# Fitting a Nanobody to a PRD Domain-Containing Protein

The target is a PRD domain-containing protein from Loigolactobacillus rennini, possibly a single domain of it. The site combines several helices with a neighboring loop.

Target sequence: MTNDDIMASPDIKKMIADAKYPSRTKQVFNFTLIEMKKKQLRPTHTQLLVLANHLSEMVTRSNEHQQLTAVDPKLFDQVSRSAMEIAEKVTNKIGDLAESEKYVLSIHFEAAKQKA

Starting nanobody: QVQLQESGGGLVQAGGSLRLSCAASGRTFSLYIMGWFRQAPGKEREFVAAIFQYGGPTKYVDSVKGRFTISRDNSKNTVYLEMNSLKPEDTAVYYCGARNDAGGSLDSPSYYRYWGQGTQVTVSS

Predicted structure:
């Protein structure tokens, strides 16, 4: 399934359209799909819906200068380096986000690594 | 938008085991971080455990670590709490909660938007 096929999916389109900032959410989601593809991740459709929803929330926090409350980094010790690297790239692409964002985002990429 | 129903509570002897279930209906269960909380008479609702959307990571209150296990089955829209080595101080009404936002304290009930009605767990000495 290509990134264009994913972006055309009705429920992905609806999730993005319902975001508070749809245009930026779409841009960030597409960037994220490209980074996942570089790492040969194969997310399920449900994982993509959950990810799109989370990215829309990150964009909202960035645009509205809201800071995600700190998380315990030790909860994320089992996340792979490659999943955390994607999370850092996406968090930095969005910008103006608390450090906690990369930890929380990383679980989406870790889940996409492990199975179909 | 999501409705939650707990089951599996009951009366059990100290040292015993119970498995709680929380069935979800409505909006897509996989979007939510799920938590278990409990409330004993005269006390505030306290955090027990939480689980992220994909079955991990998890977090537990210290008093239940090693004894309780939270898990989820997204295909059945259900979250579980396996409770082993039960103690009288575990006696409470157990509630499941759902939250959209992954950030912030997993421990605070104020971040959980949807709640079940609760199931009673009574541990006799």
């Amino acid at each position: 399934m290509t990134n264009d096929d994913i972006m055309a999916s009705p429920d992905i389109k609806k999730m993005i359209a319902d975001a508070k900032y749809p245009s930026r959410t779409k841009q960030v989601f597409n960037f994220t799909l490209i980074e996942m593809k570089k790492k040969q991740l194969r997310p399920t459709h449900t994982q993509l819906l959950v990810l799109a929803n989370h990215l829309s929330e990150m964009v909202t926090r960035s645009n509205e200068h809201q800071q995600l409350t700190a998380v315990d980094p030790k909860l994320f010790d089992q996340v792979s380096r490659s999943a955390m690297e994607i999370a850092e790239k996406v968090t930095n692409k969005i910008g103006d986000l608390a450090e906690s964002e990369k930890y929380v985002l990383s679980i989406h990429f870790e889940a996409a690594k492990q199975k179909a | 938008q999501v409705q939650l129903q707990e089951s599996g509570g009951g009366l059990v002897q100290a040292g015993g085991s119970l498995r709680l279930s929380c069935a979800a209906s409505g909006r897509t269960f996989s979007l939510y971080i799920m938590g278990w909380f409990r409330q004993a008479p005269g006390k505030e609702r306290e955090f027990v455990a939480a689980i992220f959307q994909y079955g991990g990571p998890t977090k537990y209150v210290d008093s239940v670590k090693g004894r309780f296990t939270i898990s989820r089955d997204n295909s059945k829209n259900t979250v579980y709490l396996e409770m082993n080595s039960l103690k009288p101080e575990d006696t409470a009404v157990y509630y499941c909660g759902a939250r959209n936002d992954a950030g912030g304290s997993l421990d605070s009930p104020s971040y959980y938007r949807y709640w079940g009605q609760g199931t009673q767990v009574t541990v006799s000495s």

Every structure and every effect on binding described here is computed, not measured. Numbering runs sequentially along each chain rather than by an antibody scheme. Replacements are always in the binder, and each candidate is built from, and compared with, the best design so far.

## 1. S30K, L31F, A102F

In CDR1, L31 rests against target V50 and N53, while S30 grazes target T46 and V50. In CDR3, A102 brushes target H54 and V104. What happens with S30K, L31F and A102F?

Prediction: Computed binding goes down sharply, and no reliable pose emerges. Three larger side chains may crowd this arrangement.

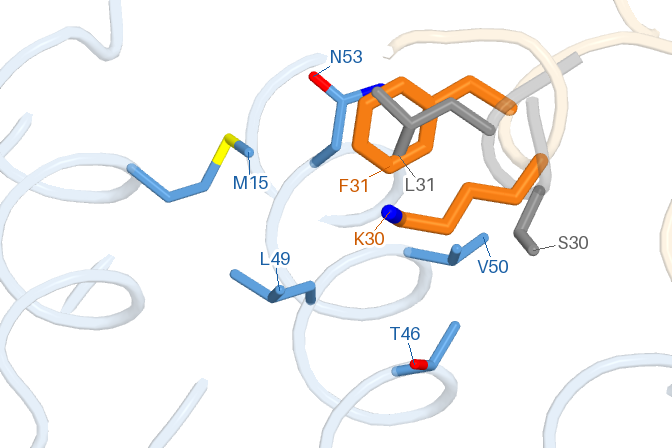
L31F and S30K near target T46, V50 and N53, with old side chains gray, new ones orange and target residues blue. Each close-up shows one of several predicted models, with close polar atoms joined by dashes; the description keeps to bonds found in a majority of the models.

## 2. Y54I, N100T, A102P

CDR2 residue Y54 contacts target Q47, V50, I107, H108 and A111, and hydrogen-bonds to that histidine. In CDR3, N100 skims target E57, and A102 makes only light contact. How do Y54I, N100T and A102P fare?

Prediction: This candidate is far inferior by the score and cannot be placed with confidence. Isoleucine lacks tyrosine's ring and hydroxyl, and proline restricts the backbone; either could matter.

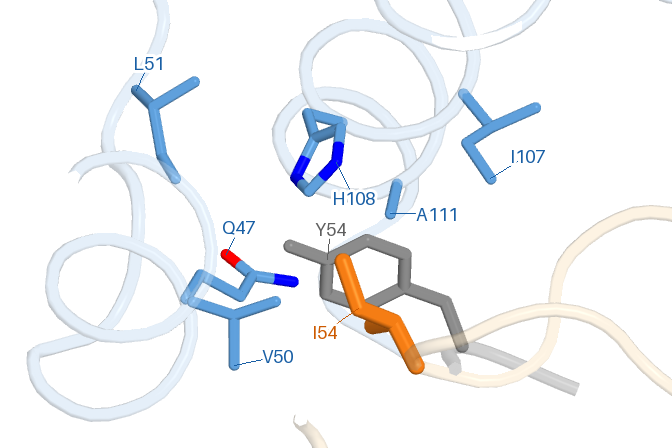
Y54I beside target V50, I107 and H108.

## 3. F29Y, Y54A

F29 in CDR1 has no lasting target contact, whereas Y54 lies across the target's helices. What follows from F29Y with Y54A?

Prediction: Predicted binding is greatly reduced, with no dependable pose. Shrinking binder residue 54 without enlarging a neighbor may leave a gap.

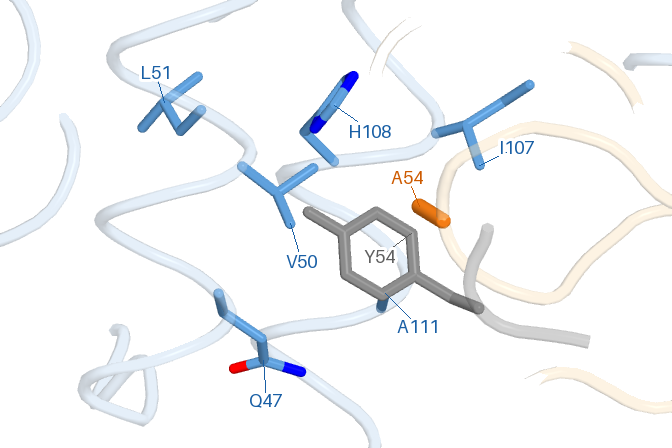
Y54A among target Q47, V50, I107 and H108.

## 4. Y54A, D101N

D101 in CDR3 forms a salt bridge with target R61 but sits near the like-charged target E57. What if neutral D101N accompanies Y54A, which removes the ring beside target H108?

Prediction: The pair is predicted to be very harmful, and the pose is uncertain. Any relief from repulsion apparently fails to offset losing the ring and salt bridge.

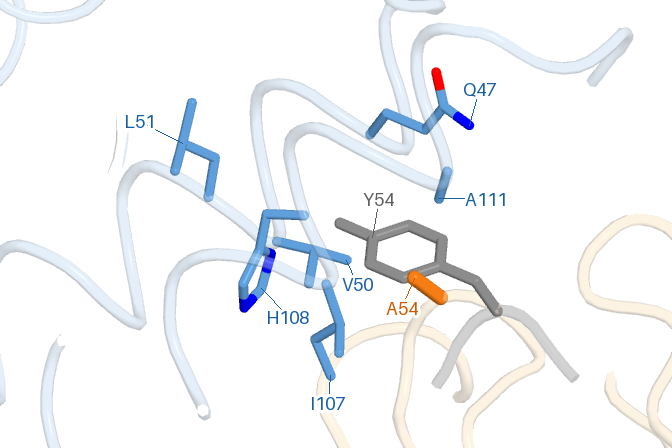
Y54A facing target V50, H108 and A111.

## 5. P57I, L106R

P57 in CDR2 nestles against target L75, F76 and I107, and L106 in CDR3 just reaches target L75. What do P57I and L106R do?

Prediction: Computed binding drops steeply, leaving no trustworthy pose. This hydrophobic patch may suit proline's compact ring, or be a poor home for arginine's charge.

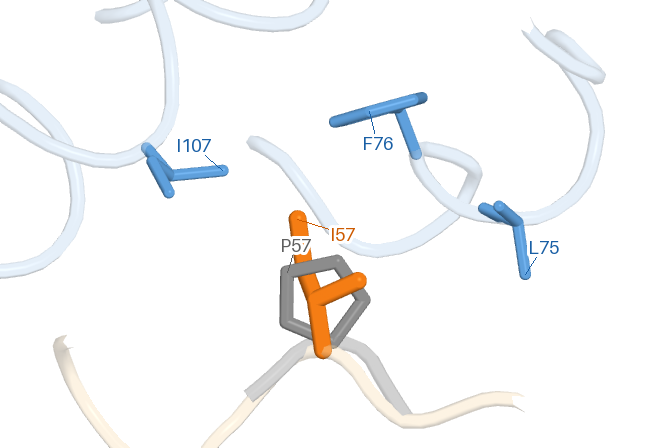
P57I laid onto the earlier design's pose, with target L75, F76 and I107.

## 6. P57D, G104N, Y111R

P57 sits on that hydrophobic patch. In CDR3, G104 skims the target loop from L68 to V71, and Y111 grazes target T69. How do P57D, G104N and Y111R compare?

Prediction: By the score, the result is far inferior, and its placement is unresolved. Burying aspartate among nonpolar residues is probably costly, though the other replacements may contribute.

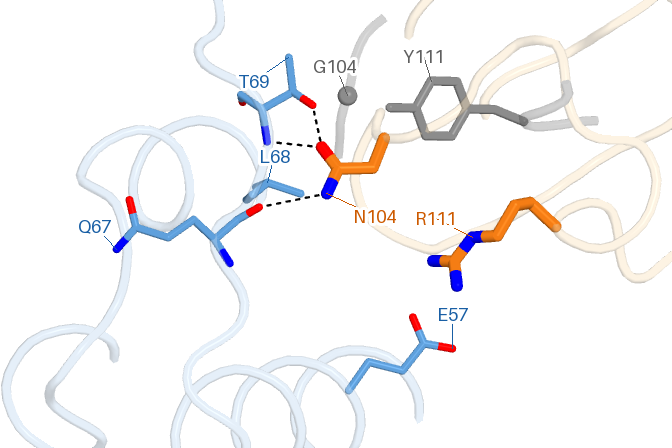
G104N and Y111R near target Q67, L68 and T69.

## 7. Y54F, G103D

Y54 hydrogen-bonds to target H108, and G103 in CDR3 lightly meets target L68. What is the effect of Y54F and G103D?

Prediction: Predicted binding is much reduced. F54 retains most of the packing but loses the hydrogen bond and the contact with target Q47. D103 presses against target L68, and the G104 backbone gains a hydrogen bond to target T69. The missing hydroxyl, or a charge beside leucine, may outweigh these gains.

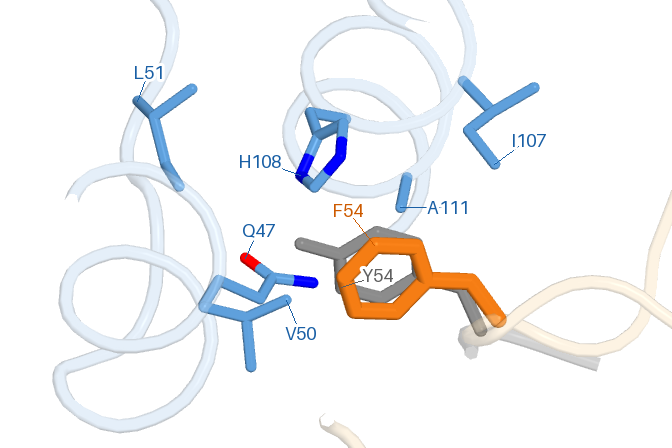
Y54F with target Q47, I107 and H108.

## 8. L31M, Y54N, T58I

L31 and Y54 both lean on target V50, while T58 in CDR2 brushes target L75. What comes of L31M, Y54N and T58I?

Prediction: Together they are predicted to be strongly harmful, with no convincing pose. Small, polar asparagine may cover the helices poorly, but its effect is not isolated.

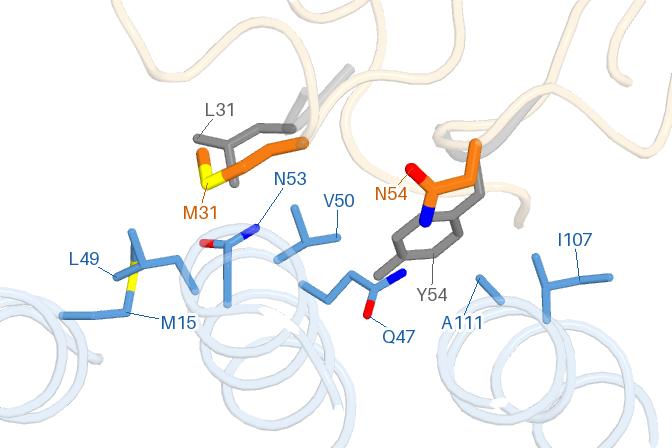
Y54N and L31M near target V50, N53 and I107.

## 9. Y54E, S105A, Y111F

Y54 covers a largely nonpolar surface, and CDR3 residues S105 and Y111 graze target T69. How does the design respond to Y54E, S105A and Y111F?

Prediction: Computed binding goes far down, and the complex is poorly defined. A plausible cause is glutamate's charge next to target V50 and I107.

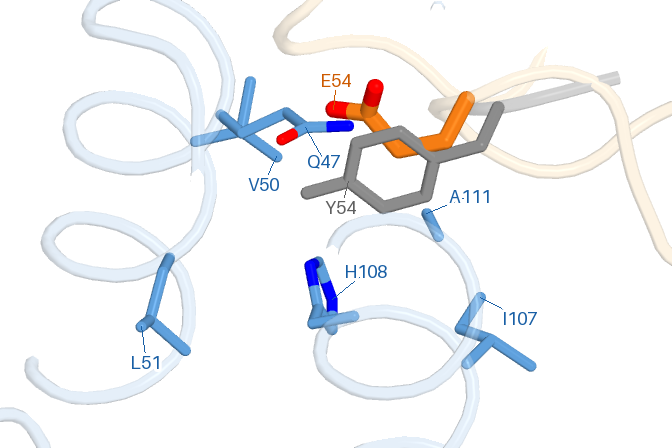
Y54E beside target V50, I107 and A111.

## 10. Y54F, G103V, G104A

G103 and G104 lie loosely along the target loop, while Y54 bonds to target H108. What about Y54F, G103V and G104A?

Prediction: The candidate is far inferior by the score and lacks a credible pose. Losing the hydroxyl or glycine's flexibility could be responsible. The starting nanobody remains the best design so far.

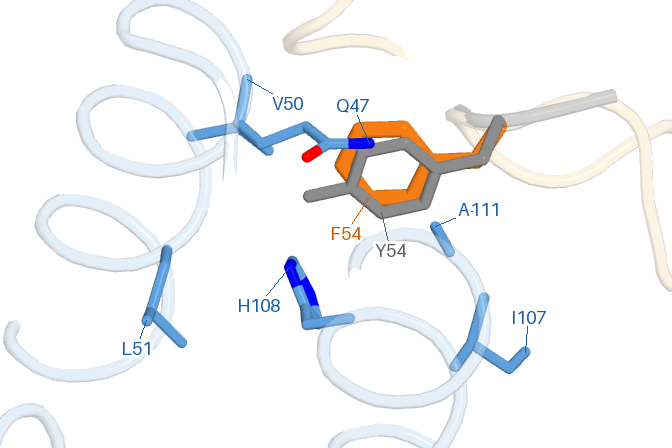
Y54F among target V50, L51 and H108.

## 11. F29Y, Y32H

Neither F29 nor Y32 in CDR1 touches the target consistently. What do F29Y and Y32H bring?

Prediction: Predicted binding is greatly improved, and both replacements are carried forward. Y29 meets target M15, while H32 contacts target H54 and E57, hydrogen-bonding to the glutamate. The pose shifts: G104 gains a backbone-to-backbone hydrogen bond with target A70, L31 leaves target V50 and N53, and Y54 leaves target Q47. Histidine's smaller, polar ring may help anchor CDR1, though neither replacement can be credited alone.

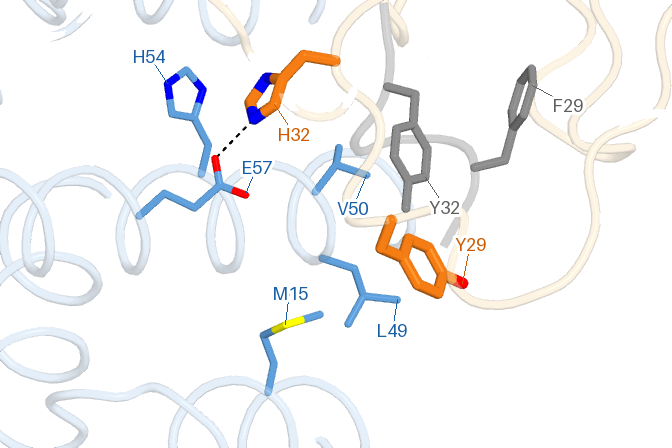
F29Y and Y32H, with the old binder laid onto the new pose, near target M15, H54 and E57.

## 12. F52L, P57I, A102V

In CDR2, F52 and P57 both rest on target F76 and I107. A102 now grazes target L68, V71 and V104. How do F52L, P57I and A102V perform?

Prediction: Computed binding falls heavily, and no pose is reliable. All three positions stay hydrophobic, which suggests that shape matters too.

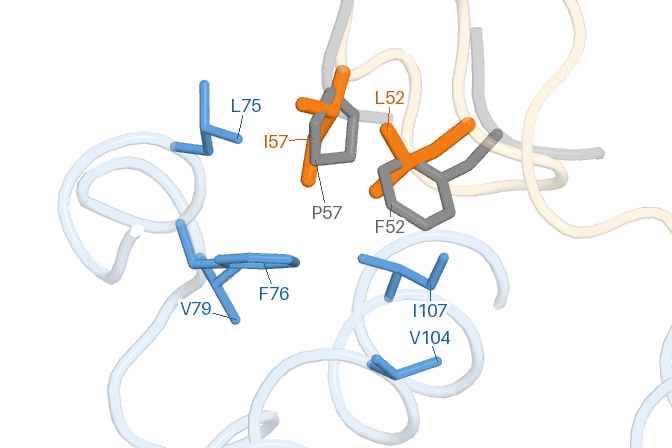
P57I and F52L facing target L75, F76 and I107.

## 13. L31I, Q53W, Y54A

L31 now has no steady partner. In CDR2, Q53 just reaches target V50, and Y54 contacts target V50 and H108. What results from L31I, Q53W and Y54A?

Prediction: This candidate is superior by the score, and all three replacements are kept. W53 lies against target V50, A54 fits against target I107 and H108, and I31 remains unengaged. Tryptophan may take over the surface tyrosine covered. That, or the shifted pose, could explain the contrast with Y54A in candidates 3 and 4.

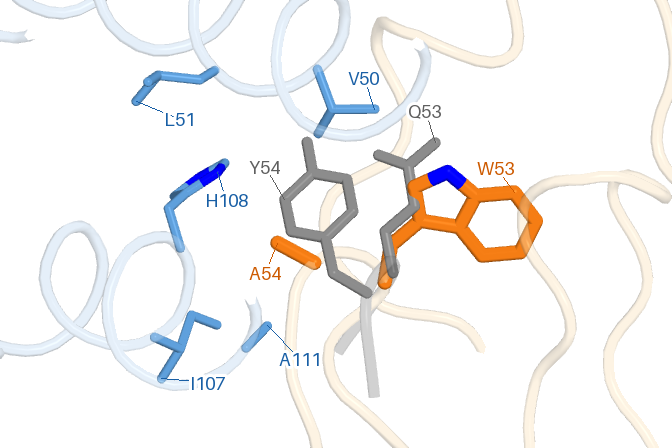
Y54A and Q53W beside target V50, I107 and H108.

## 14. G104P, Y111F

G104 shares a backbone hydrogen bond with target A70, and Y111 brushes target T69. What changes with G104P and Y111F?

Prediction: The combination is predicted to be very harmful. P104 contacts target T69, but the hydrogen bond is gone, and F111 has no lasting contact. Proline's rigidity and lack of a backbone NH probably prevent the pairing.

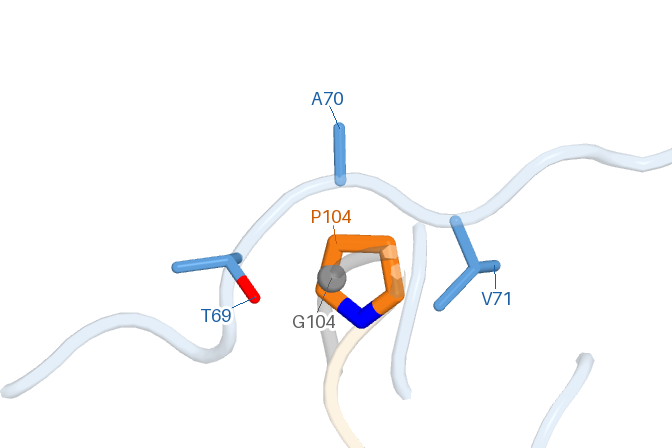
G104P alongside target T69, A70 and V71.

## 15. R27G, P57I, A102S

R27 in CDR1 skims target N53, P57 sits on target F76 and I107, and A102 rests against target V104. Where do R27G, P57I and A102S lead?

Prediction: Predicted binding is reduced. G27 has no steady contact, I57 keeps proline's partners, and S102 only grazes target H54, L68, V71 and V104. Binder A54 also loses target I107. Looser packing, perhaps partly from polar serine, may explain the decline.

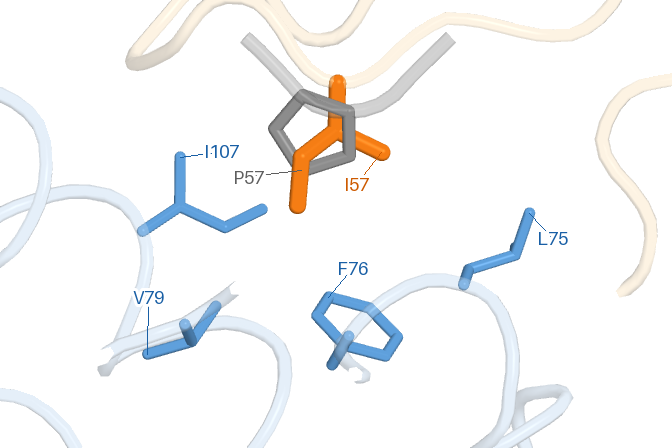
P57I near target F76, V79 and I107.

## What this target wants

The best design overall is candidate 13, carrying F29Y, L31I, Y32H, Q53W and Y54A. Its predicted binding is greatly improved over the start, and its interface is modelled with confidence.

Final sequence: QVQLQESGGGLVQAGGSLRLSCAASGRTYSIHIMGWFRQAPGKEREFVAAIFWAGGPTKYVDSVKGRFTISRDNSKNTVYLEMNSLKPEDTAVYYCGARNDAGGSLDSPSYYRYWGQGTQVTVSS

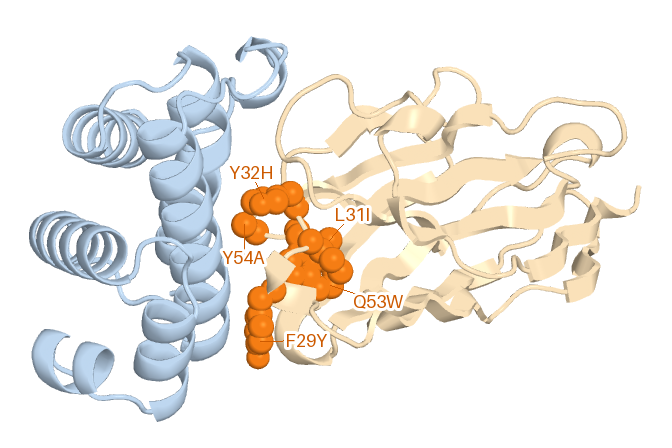
The final complex, with the target pale blue, the binder pale orange and side chains that differ from the start as orange spheres.

In CDR1, the predictions favor rings with polar groups. Y29 contacts target M15 and N53, with a backbone hydrogen bond to the latter, and H32 lies against target H54 while bonding to target E57.

In CDR2, they favor aromatic F52 and compact P57 against target F76 and I107. Bulky W53 covers target V50, paired with small A54 at target I107 and H108.

In CDR3, they favor small, nonpolar A102 at target V104, hydrophobic L106 at target L75, and G104 for backbone pairing with target A70.

Because every candidate combines replacements, these preferences are inferences. The predictions argue against charges beside the hydrophobic patches, larger residues at binder positions 102 to 104, replacing P57, and shrinking binder residue 54 without compensating contacts.